# A nanobody on the acidic helix and neighbouring strand of a DUF3343 domain

The surface covered here is a strip of two characters. One side is a helix rich in acidic side chains, with a leucine and a threonine among them. The other is a strand carrying a glycine, a lysine, a tryptophan and a leucine, with an isoleucine in the turn between. A binder must therefore satisfy negative charge and cover greasy surface at once. The target is a DUF3343 domain-containing protein from Clostridia, and the binder is a nanobody. Both the structures and the effects on binding are computed estimates, and none has been tested at the bench.

Target sequence: MIQKIPRYLLTFHSTSGAIAVERFCKKHKIPGRLIPVPREISASCGLSWAVEAEQEKCLTQVELEFEDEIEGKWLLDI

Starting nanobody sequence: DVQLVESGGGVVQPGGSLRLSCVASGYLVSEALNGWYRQAPGKEREKVAHISTTGLTLYADSAKGRFTISRDESKNTVYLQMNSLRPEDTAAYYCRARDFYKRQRYWGQGTLVTVSS

Backbone model:
Amino acid sequence: MIQKIPRYLLTFHSTSGAIAVERFCKKHKIPGRLIPVPREISASCGLSWAVEAEQEKCLTQVELEFEDEIEGKWLLDI
Amino acid sequence: DVQLVESGGGVVQPGGSLRLSCVASGYLVSEALNGWYRQAPGKEREKVAHISTTGLTLYADSAKGRFTISRDESKNTVYLQMNSLRPEDTAAYYCRARDFYKRQRYWGQGTLVTVSS
């Protein structure tokens, strides 16, 4: 069976915020990817930025730069 | 209960310096994104400086090279050192904390900075 692993997710107020974060992370080689928001989460848009839990510190630059675009942060096994 | 209390504002001449303090309670400053915003009369509130949980900093273009954000975890306090002050820096300055997990934003009451001769 495929095992779920702990991941941190950022959720956003809008799709444009999620896309801006993806572009920023690609430009700066920050780990992570966009995924559909898991069903466990209620969020304003359907995209989230996900990173494995070991890589949480990589999110601090994203949180700083995109503070206004980020709706919330979550830790889930997915 | 989260509270943020700013102090250190006042009247200063152009070219002068001020240090703003924001004493936090109800959370640890190392566990949130902390920052300073300002709002001049008739203008939108704008970001000035932010510090992340890991100590990374980001400055507005208007503040770069003149202002420094820092924190003292032992006093649970966030600082804004403002040097080379200009009349356009005149504003109410607000301390802010962001807890992304609780999806909460916390604001202080503000401290007034006036730069005039």

Residues are numbered sequentially along each chain. On the target, the helix contributes Thr60, Glu63, Leu64, Glu67 and Asp68, the turn Ile70, and the strand Glu71 to Leu75, with Tyr8 and His13 nearby. In the starting model, the binder's CDR3 does much of the work: Arg96 forms a salt bridge with the target's Glu67, Phe100 lies over Glu63, Glu67, Ile70 and Lys73, and Arg103 rests on Glu71, Gly72 and Trp74. Leu33 in CDR1 and Leu58 in CDR2 cover Leu64. Each variant below is compared with the reference, meaning the best design so far, which at first is this starting nanobody.

## 1. Leu56Tyr

Leu56Tyr appears to impair binding to the target, by prediction, and the reference stayed as it was. Leu56, in CDR2, packed on the target's Gln61, whereas Tyr56 moved to Thr60. Nearby, the binder's Thr54 lost both its hydrogen bond and its packing with that same Thr60. Arg96 gained a salt bridge with Asp68, which evidently did not compensate. The larger, more polar tyrosine may simply suit this spot less well than a compact aliphatic side chain.

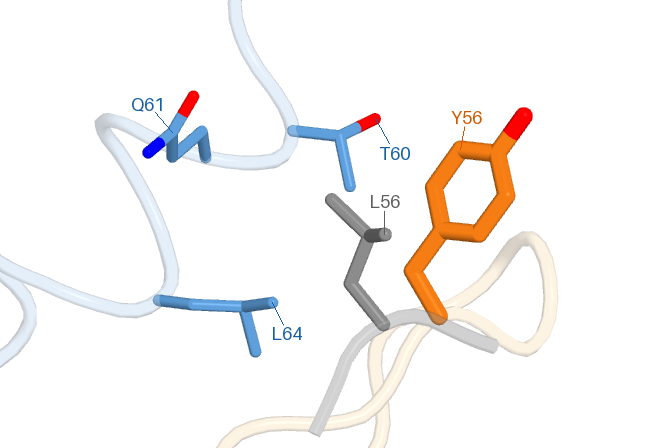
Close-up of Leu56Tyr, with the old side chain in gray, the new one in orange and the target's Thr60, Gln61 and Leu64 in blue. Throughout, dashed lines are the polar contacts of just the one model drawn; only those that persist from model to model count as bonds in the text.

## 2. Ser52Asn + Leu56Arg + Phe100Val + Arg103Val

We evaluated Ser52Asn + Leu56Arg + Phe100Val + Arg103Val together. This binder is predicted to bind far more weakly than the reference, which was kept. In the reference, Ser52 made only glancing contact with the target's Thr60 and Leu64, Leu56 packed on Gln61, and Phe100 and Arg103 covered the turn and strand. The variant could not be placed reliably on the target, so its new contacts cannot be described. Valine is smaller than phenylalanine and has no aromatic ring, which may have cost coverage around Ile70, but four replacements came together and none can be singled out.

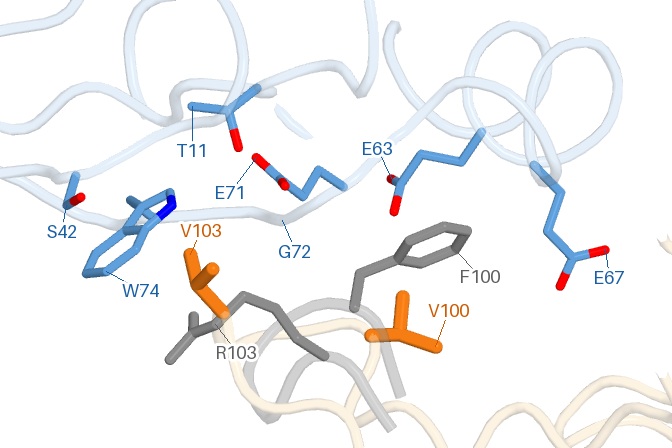
Close-up of Phe100Val + Arg103Val, with the target's Thr11, Ser42, Glu63, Glu67, Glu71, Gly72 and Trp74.

## 3. Phe100Asn

Once Phe100Asn is in the sequence, affinity is predicted to be much lower, so the reference did not change. Phe100, in CDR3, packed on the target's Glu63, Glu67, Ile70 and Lys73, and its backbone hydrogen-bonded to the backbone of Lys73. With asparagine, the model no longer settled on a trustworthy position for the binder. The likely reason is the exchange of a large hydrophobic ring for a small polar group beside Ile70.

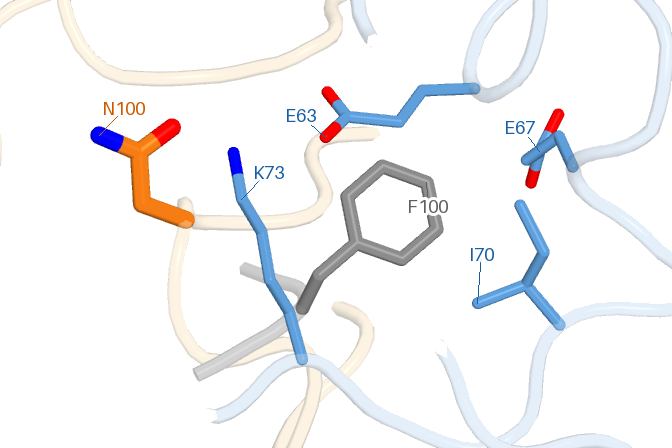
Close-up of Phe100Asn, with the variant laid onto the earlier design's pose and the target's Glu63, Glu67, Ile70 and Lys73 drawn.

## 4. Phe100Lys

With Phe100Lys, the binder is expected to bind much less tightly, and the reference again stood. The site held the same phenylalanine contacts as before, and again the variant yielded no dependable placement. Lysine might have been attracted by the target's Glu63 and Glu67, but any such attraction did not rescue the prediction. A flexible charged chain is probably a poor substitute for an aromatic ring over Ile70.

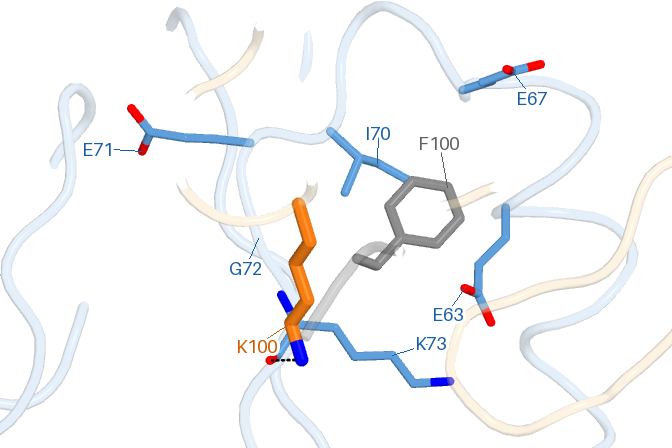
Close-up of Phe100Lys, with the target's Glu63, Glu67, Ile70, Glu71, Gly72 and Lys73.

## 5. Tyr101Phe

In the Tyr101Phe variant, predicted recognition of the target is about equal to that of the reference, which was retained. Tyr101, next along CDR3, packed on the target's Tyr8 and Lys73 and hydrogen-bonded to Glu56 and Lys73. Phe101 has no hydroxyl, so both hydrogen bonds disappeared while the packing on Tyr8 and Lys73 remained. This suggests that the ring matters more here than the hydroxyl.

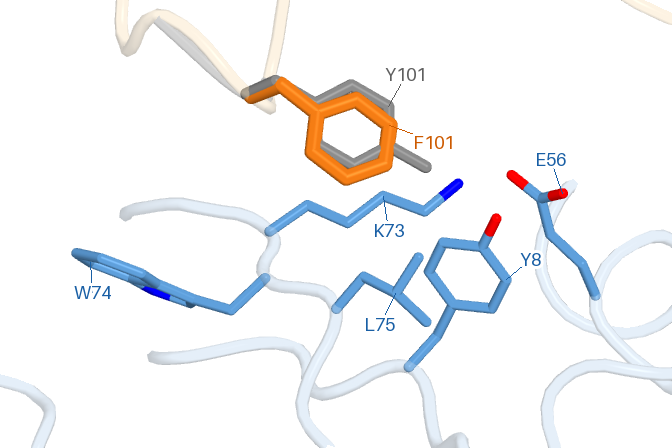
Close-up of Tyr101Phe, with the target's Tyr8, Glu56, Lys73, Trp74 and Leu75.

## 6. Leu56Thr

The effect of Leu56Thr on binding, judged against the reference, is a predicted reduction, and the replacement was not carried forward. Like tyrosine before it, Thr56 left the target's Gln61 and packed on Thr60. The surroundings shifted too: Lys47, a framework residue, gave up its salt bridge with Asp68 and packed on Leu64 instead, and Thr54 lost its hydrogen bond to Thr60. Since threonine and tyrosine are both more polar than leucine, the position may prefer a purely aliphatic side chain.

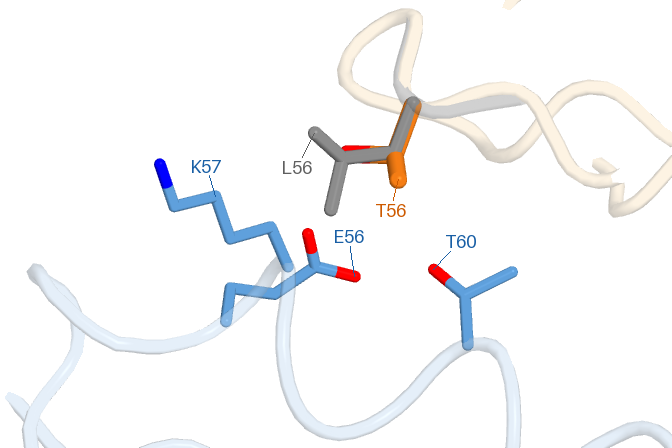
Close-up of Leu56Thr, with the old binder laid onto the new pose and the target's Glu56, Lys57 and Thr60 drawn.

## 7. Arg98Thr

Arg98Thr appears to improve binding to the target greatly, by prediction, and it became part of the new reference. Arg98, in CDR3, had used its side chain to hydrogen-bond to the backbone of the target's Glu67, Ile70 and Glu71. Thr98 formed a hydrogen bond to Glu67 and packed on it. Leu33 also came to pack on Glu63, Ser52 on Leu64 and Leu56 on Thr60, while Thr54 lost its contacts with Thr60. The gain is surprising, because a positive charge was removed beside acidic residues. A short, neutral polar side chain may fit better here, but the contacts alone do not explain so large an effect.

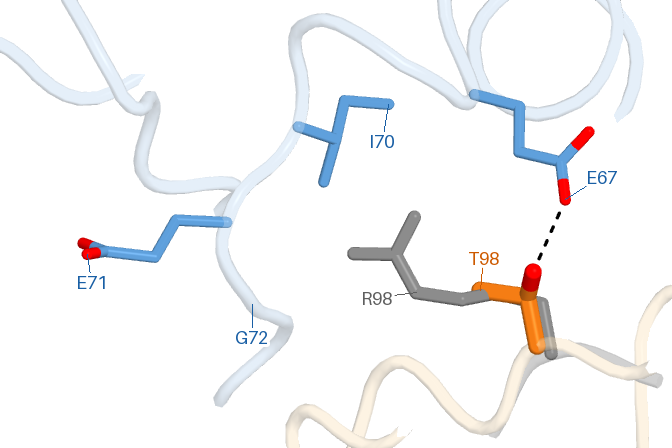
Close-up of Arg98Thr, with the target's Glu67, Ile70, Glu71 and Gly72.

## 8. Tyr101Trp

We evaluated Tyr101Trp on the Arg98Thr reference. This binder is predicted to bind about as strongly as the reference, which was left unchanged. Tyr101 now packed on the target's Tyr8 and Lys73 and hydrogen-bonded to Glu56. Trp101 lost that hydrogen bond, kept the packing and extended it to Trp74 and Leu75. Phenylalanine had also been neutral here, so the position seems to accept any of the three aromatic side chains.

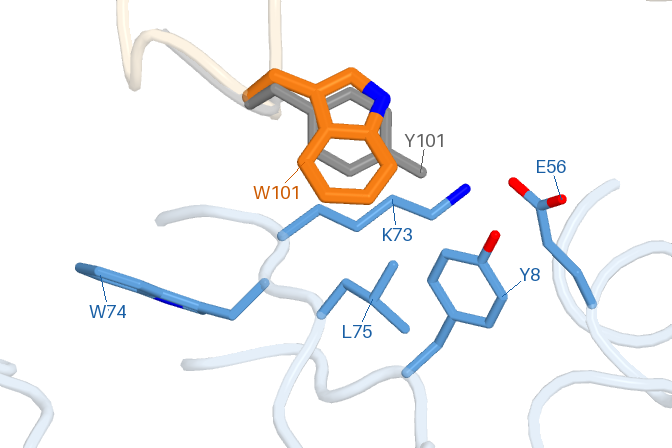
Close-up of Tyr101Trp, with the target's Tyr8, Glu56, Lys73, Trp74 and Leu75.

## 9. His50Met + Asp99Asn + Tyr101Trp + Arg103Gln

Once His50Met + Asp99Asn + Tyr101Trp + Arg103Gln are in the sequence, affinity is predicted to be higher, and all four entered the new reference. In CDR2, His50 had hydrogen-bonded to the target's Glu67, while Met50 packed on it. Residue 99 had no steady contact with the target before or after. Trp101 again reached Trp74 and Leu75, and Gln103 kept the packing of Arg103 on Gly72 and Trp74. Around them, the side chain of Lys47 gained a hydrogen bond to the backbone of Leu64, and that of Arg105 switched from the backbone of Glu67 to that of Glu71. Because Tyr101Trp alone had been neutral, the gain probably depends on the other replacements or on the combination, but their shares cannot be separated.

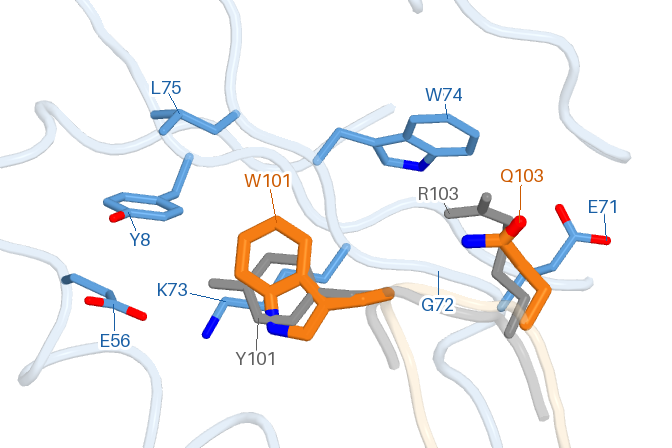
Close-up of Tyr101Trp + Arg103Gln, with the target's Tyr8, Glu56, Glu71, Gly72, Lys73, Trp74 and Leu75.

## 10. Leu33Tyr

With Leu33Tyr, the binder is expected to bind more tightly, and the replacement joined the reference. Leu33, in CDR1, packed on the target's Glu63 and Leu64. Tyr33 kept both contacts and added a hydrogen bond to Glu63. Arg105 began to pack on His13, while Phe100 lost its packing on Gly72 and Lys73. The simplest reading is that tyrosine suits this mixed spot by covering the leucine and offering a polar group to the glutamate.

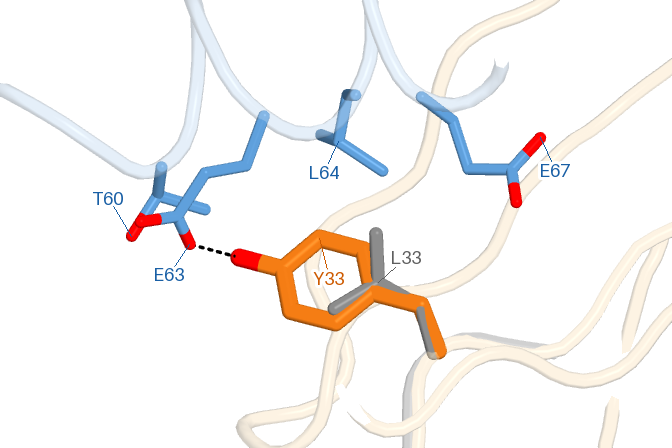
Close-up of Leu33Tyr, with the target's Thr60, Glu63, Leu64 and Glu67.

## 11. Ser52Arg + Leu56Tyr + Phe100Pro + Arg105Tyr

In the Ser52Arg + Leu56Tyr + Phe100Pro + Arg105Tyr variant, predicted recognition of the target is far poorer than in the reference, which was kept. Before the change, Ser52 packed on the target's Leu64, Leu56 on Thr60, and Phe100 on Glu63, Glu67 and Ile70. Arg105 packed on His13, and its side chain hydrogen-bonded to the backbone of Glu71. The altered binder could not be positioned with any confidence, so nothing firm can be said about what replaced these contacts. Proline lacks phenylalanine's aromatic ring, a plausible handicap over Ile70, but the four effects cannot be disentangled.

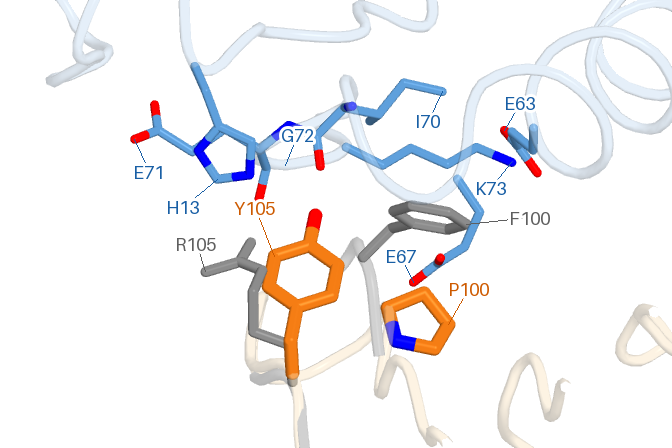
Close-up of Phe100Pro + Arg105Tyr, with the variant laid onto the earlier design's pose and the target's His13, Glu63, Glu67, Ile70, Glu71, Gly72 and Lys73 drawn.

## 12. Met50Trp + Leu58Trp + Thr98Glu + Trp101Tyr

The effect of Met50Trp + Leu58Trp + Thr98Glu + Trp101Tyr on binding, judged against the reference, is a large predicted reduction, and none was carried forward. Trp50 packed on the target's Leu64 as well as Glu67, and Trp58 kept Leu64 and gained a hydrogen bond to Glu65. Tyr101 lost the packing on Trp74 and Leu75. At position 98, a threonine that had hydrogen-bonded to Glu67 became a glutamate close to that same residue. Repulsion between the two negative charges is a likely contributor, though the combination does not isolate it.

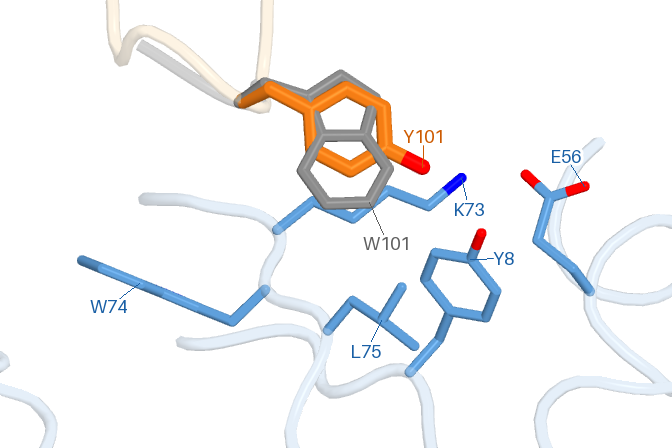
Close-up of Trp101Tyr, with the target's Tyr8, Glu56, Lys73, Trp74 and Leu75.

## 13. Arg96Lys

Arg96Lys appears to have almost no effect on binding to the target, by prediction, and the reference remained in place. Arg96, in CDR3, packed on the target's Glu67 and formed a salt bridge with it. Lys96 did both and added a salt bridge with Asp68, while Arg105 lost its packing on His13. Both side chains are positively charged, which probably explains why either serves beside these acids.

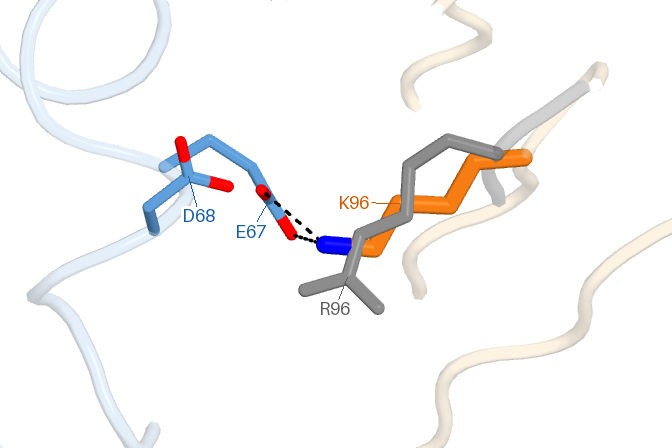
Close-up of Arg96Lys, with the target's Glu67 and Asp68.

## 14. Ser52Gln

We evaluated Ser52Gln alone. This binder is predicted to bind far more weakly than the reference, which did not change. Ser52, in CDR2, packed on the target's Leu64, and Gln52 packed on both Leu64 and Thr60. Arg96 also gained a salt bridge with Asp68, while Leu56 lost its packing on Thr60 and Arg105 its packing on His13. These contacts do not account for so large a drop. The greater size of glutamine may be the problem, but that is tentative.

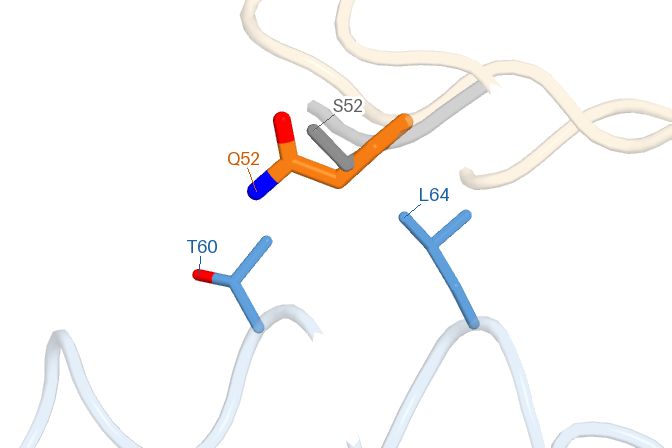
Close-up of Ser52Gln, with the target's Thr60 and Leu64.

## 15. Leu56Ile

Once Leu56Ile is in the sequence, affinity is predicted to be essentially unchanged, and the reference kept its leucine. Leu56 packed on the target's Thr60, and Ile56 packed on Thr60 and Leu64. The two side chains are similar in size and equally nonpolar, which fits the neutral result and contrasts with the tyrosine and threonine tried earlier.

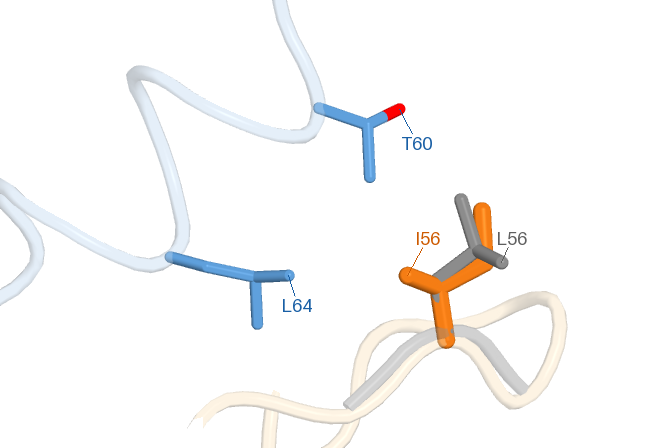
Close-up of Leu56Ile, with the target's Thr60 and Leu64.

## 16. Phe100His

With Phe100His, the binder is expected to bind less tightly, so the phenylalanine stayed. His100 kept the packing on the target's Glu63, Glu67 and Ile70, added Gly72, and retained the backbone-to-backbone hydrogen bond with Lys73. Its side chain also hydrogen-bonded to Glu63 and to the backbone of Glu67. More contacts thus came with a poorer prediction, perhaps because histidine is more polar than phenylalanine and less at home against Ile70.

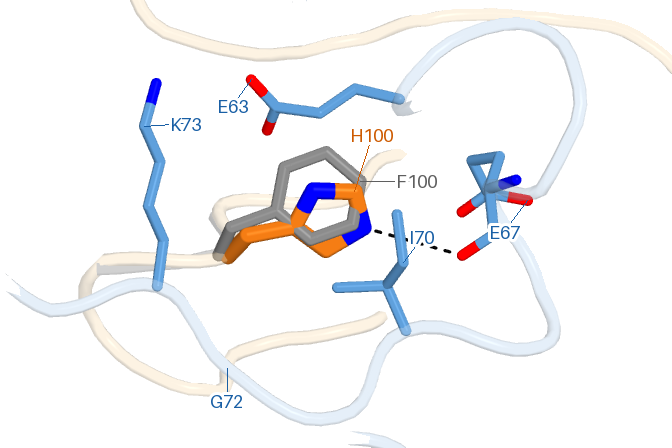
Close-up of Phe100His, with the target's Glu63, Glu67, Ile70, Gly72 and Lys73.

## 17. Phe100Asn

In the Phe100Asn variant, now built on the improved reference, predicted recognition of the target is poorer, and the reference stood. This time the binder could be placed. Asn100 hydrogen-bonded to the target's Glu63, packed on Ile70 and Gly72, and kept the backbone hydrogen bond with Lys73, but it lost the packing on Glu63 and Glu67. Gln103 also lost its packing on Gly72. As before, a small polar side chain seems unable to replace the hydrophobic ring, although the predicted loss was less severe than in the starting design.

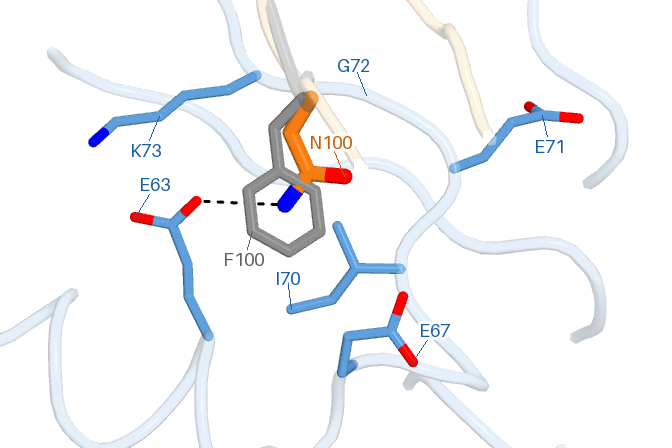
Close-up of Phe100Asn, with the target's Glu63, Glu67, Ile70, Glu71, Gly72 and Lys73.

## 18. Gln103Gly

The effect of Gln103Gly on binding, judged against the reference, is a predicted reduction, and glutamine was retained. Gln103, in CDR3, packed on the target's Gly72 and Trp74. Gly103 lost both and made only slight contact with Glu71. Arg105 moved from His13 to pack on Glu71. Glycine has no side chain with which to cover the tryptophan, the probable source of the loss.

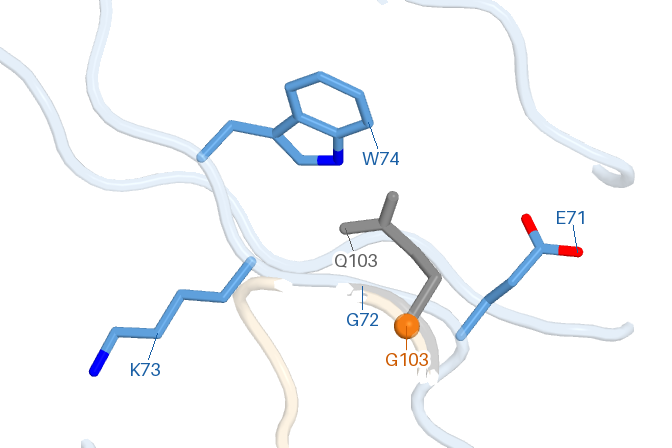
Close-up of Gln103Gly, with the target's Glu71, Gly72, Lys73 and Trp74.

## 19. Tyr33Val + Met50Leu + Ser52Thr + Arg96Gly

Tyr33Val + Met50Leu + Ser52Thr + Arg96Gly together appear to impair binding to the target severely, by prediction, and the reference was unchanged. Val33 lost the hydrogen bond to the target's Glu63 and the packing on Glu63 and Leu64. Gly96 lost the salt bridge and packing with Glu67. Leu50 and Thr52 still packed on the helix, and Arg105 formed a new salt bridge with Glu67. Losing the positive charge at position 96 probably hurt beside so many acids, but the replacements cannot be weighed separately.

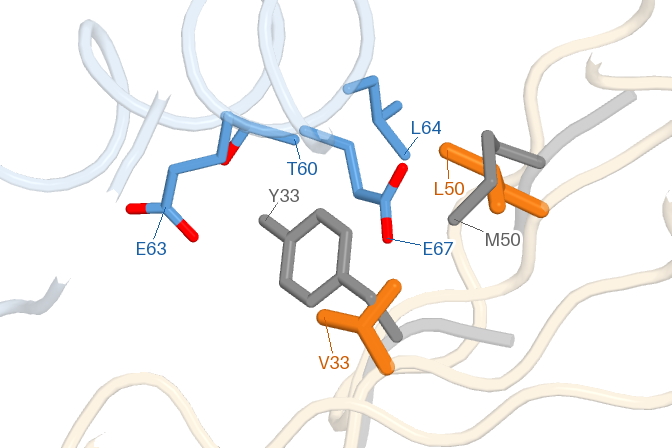
Close-up of Tyr33Val + Met50Leu, with the target's Thr60, Glu63, Leu64 and Glu67.

The overall best design is therefore the reference reached with Leu33Tyr, which also carries Arg98Thr, His50Met, Asp99Asn, Tyr101Trp and Arg103Gln. It is predicted to bind far better than the starting nanobody.

Final nanobody sequence: DVQLVESGGGVVQPGGSLRLSCVASGYLVSEAYNGWYRQAPGKEREKVAMISTTGLTLYADSAKGRFTISRDESKNTVYLQMNSLRPEDTAAYYCRATNFWKQQRYWGQGTLVTVSS

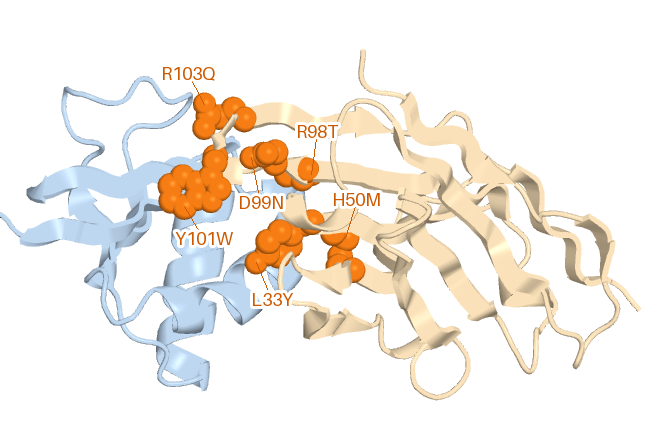
The whole final complex, with the target in pale blue, the binder in pale orange and the side chains that differ from the start as orange spheres.

## What this target wants from a binder

The predictions favor a binder that keeps an aromatic, hydrophobic side chain over Ile70. Phenylalanine at position 100 fared better than asparagine, lysine or histidine, and the combinations that put valine or proline there also failed. Extra hydrogen bonds did not make up for its loss. Next to it, position 101 favors an aromatic ring against the target's Tyr8 and Lys73, with tyrosine, phenylalanine and tryptophan looking nearly interchangeable.

Facing the acidic helix, the predictions favor a positive charge at position 96, where arginine and lysine did equally well. Not every neighbour should be charged, however: threonine at position 98 was much better than arginine, and glutamate there, beside the target's Glu67, is best avoided even though it was tried only in a group. Tyrosine at position 33 suits the mixed surface of Glu63 and Leu64.

In CDR2, position 56 favors leucine or isoleucine over threonine or tyrosine. Position 52 favors a small serine over glutamine, for reasons the contacts leave open. At position 103, a side chain that covers Gly72 and Trp74 is favored over glycine. Methionine at 50, asparagine at 99 and glutamine in place of arginine at 103 arrived together, so their separate merits remain unknown.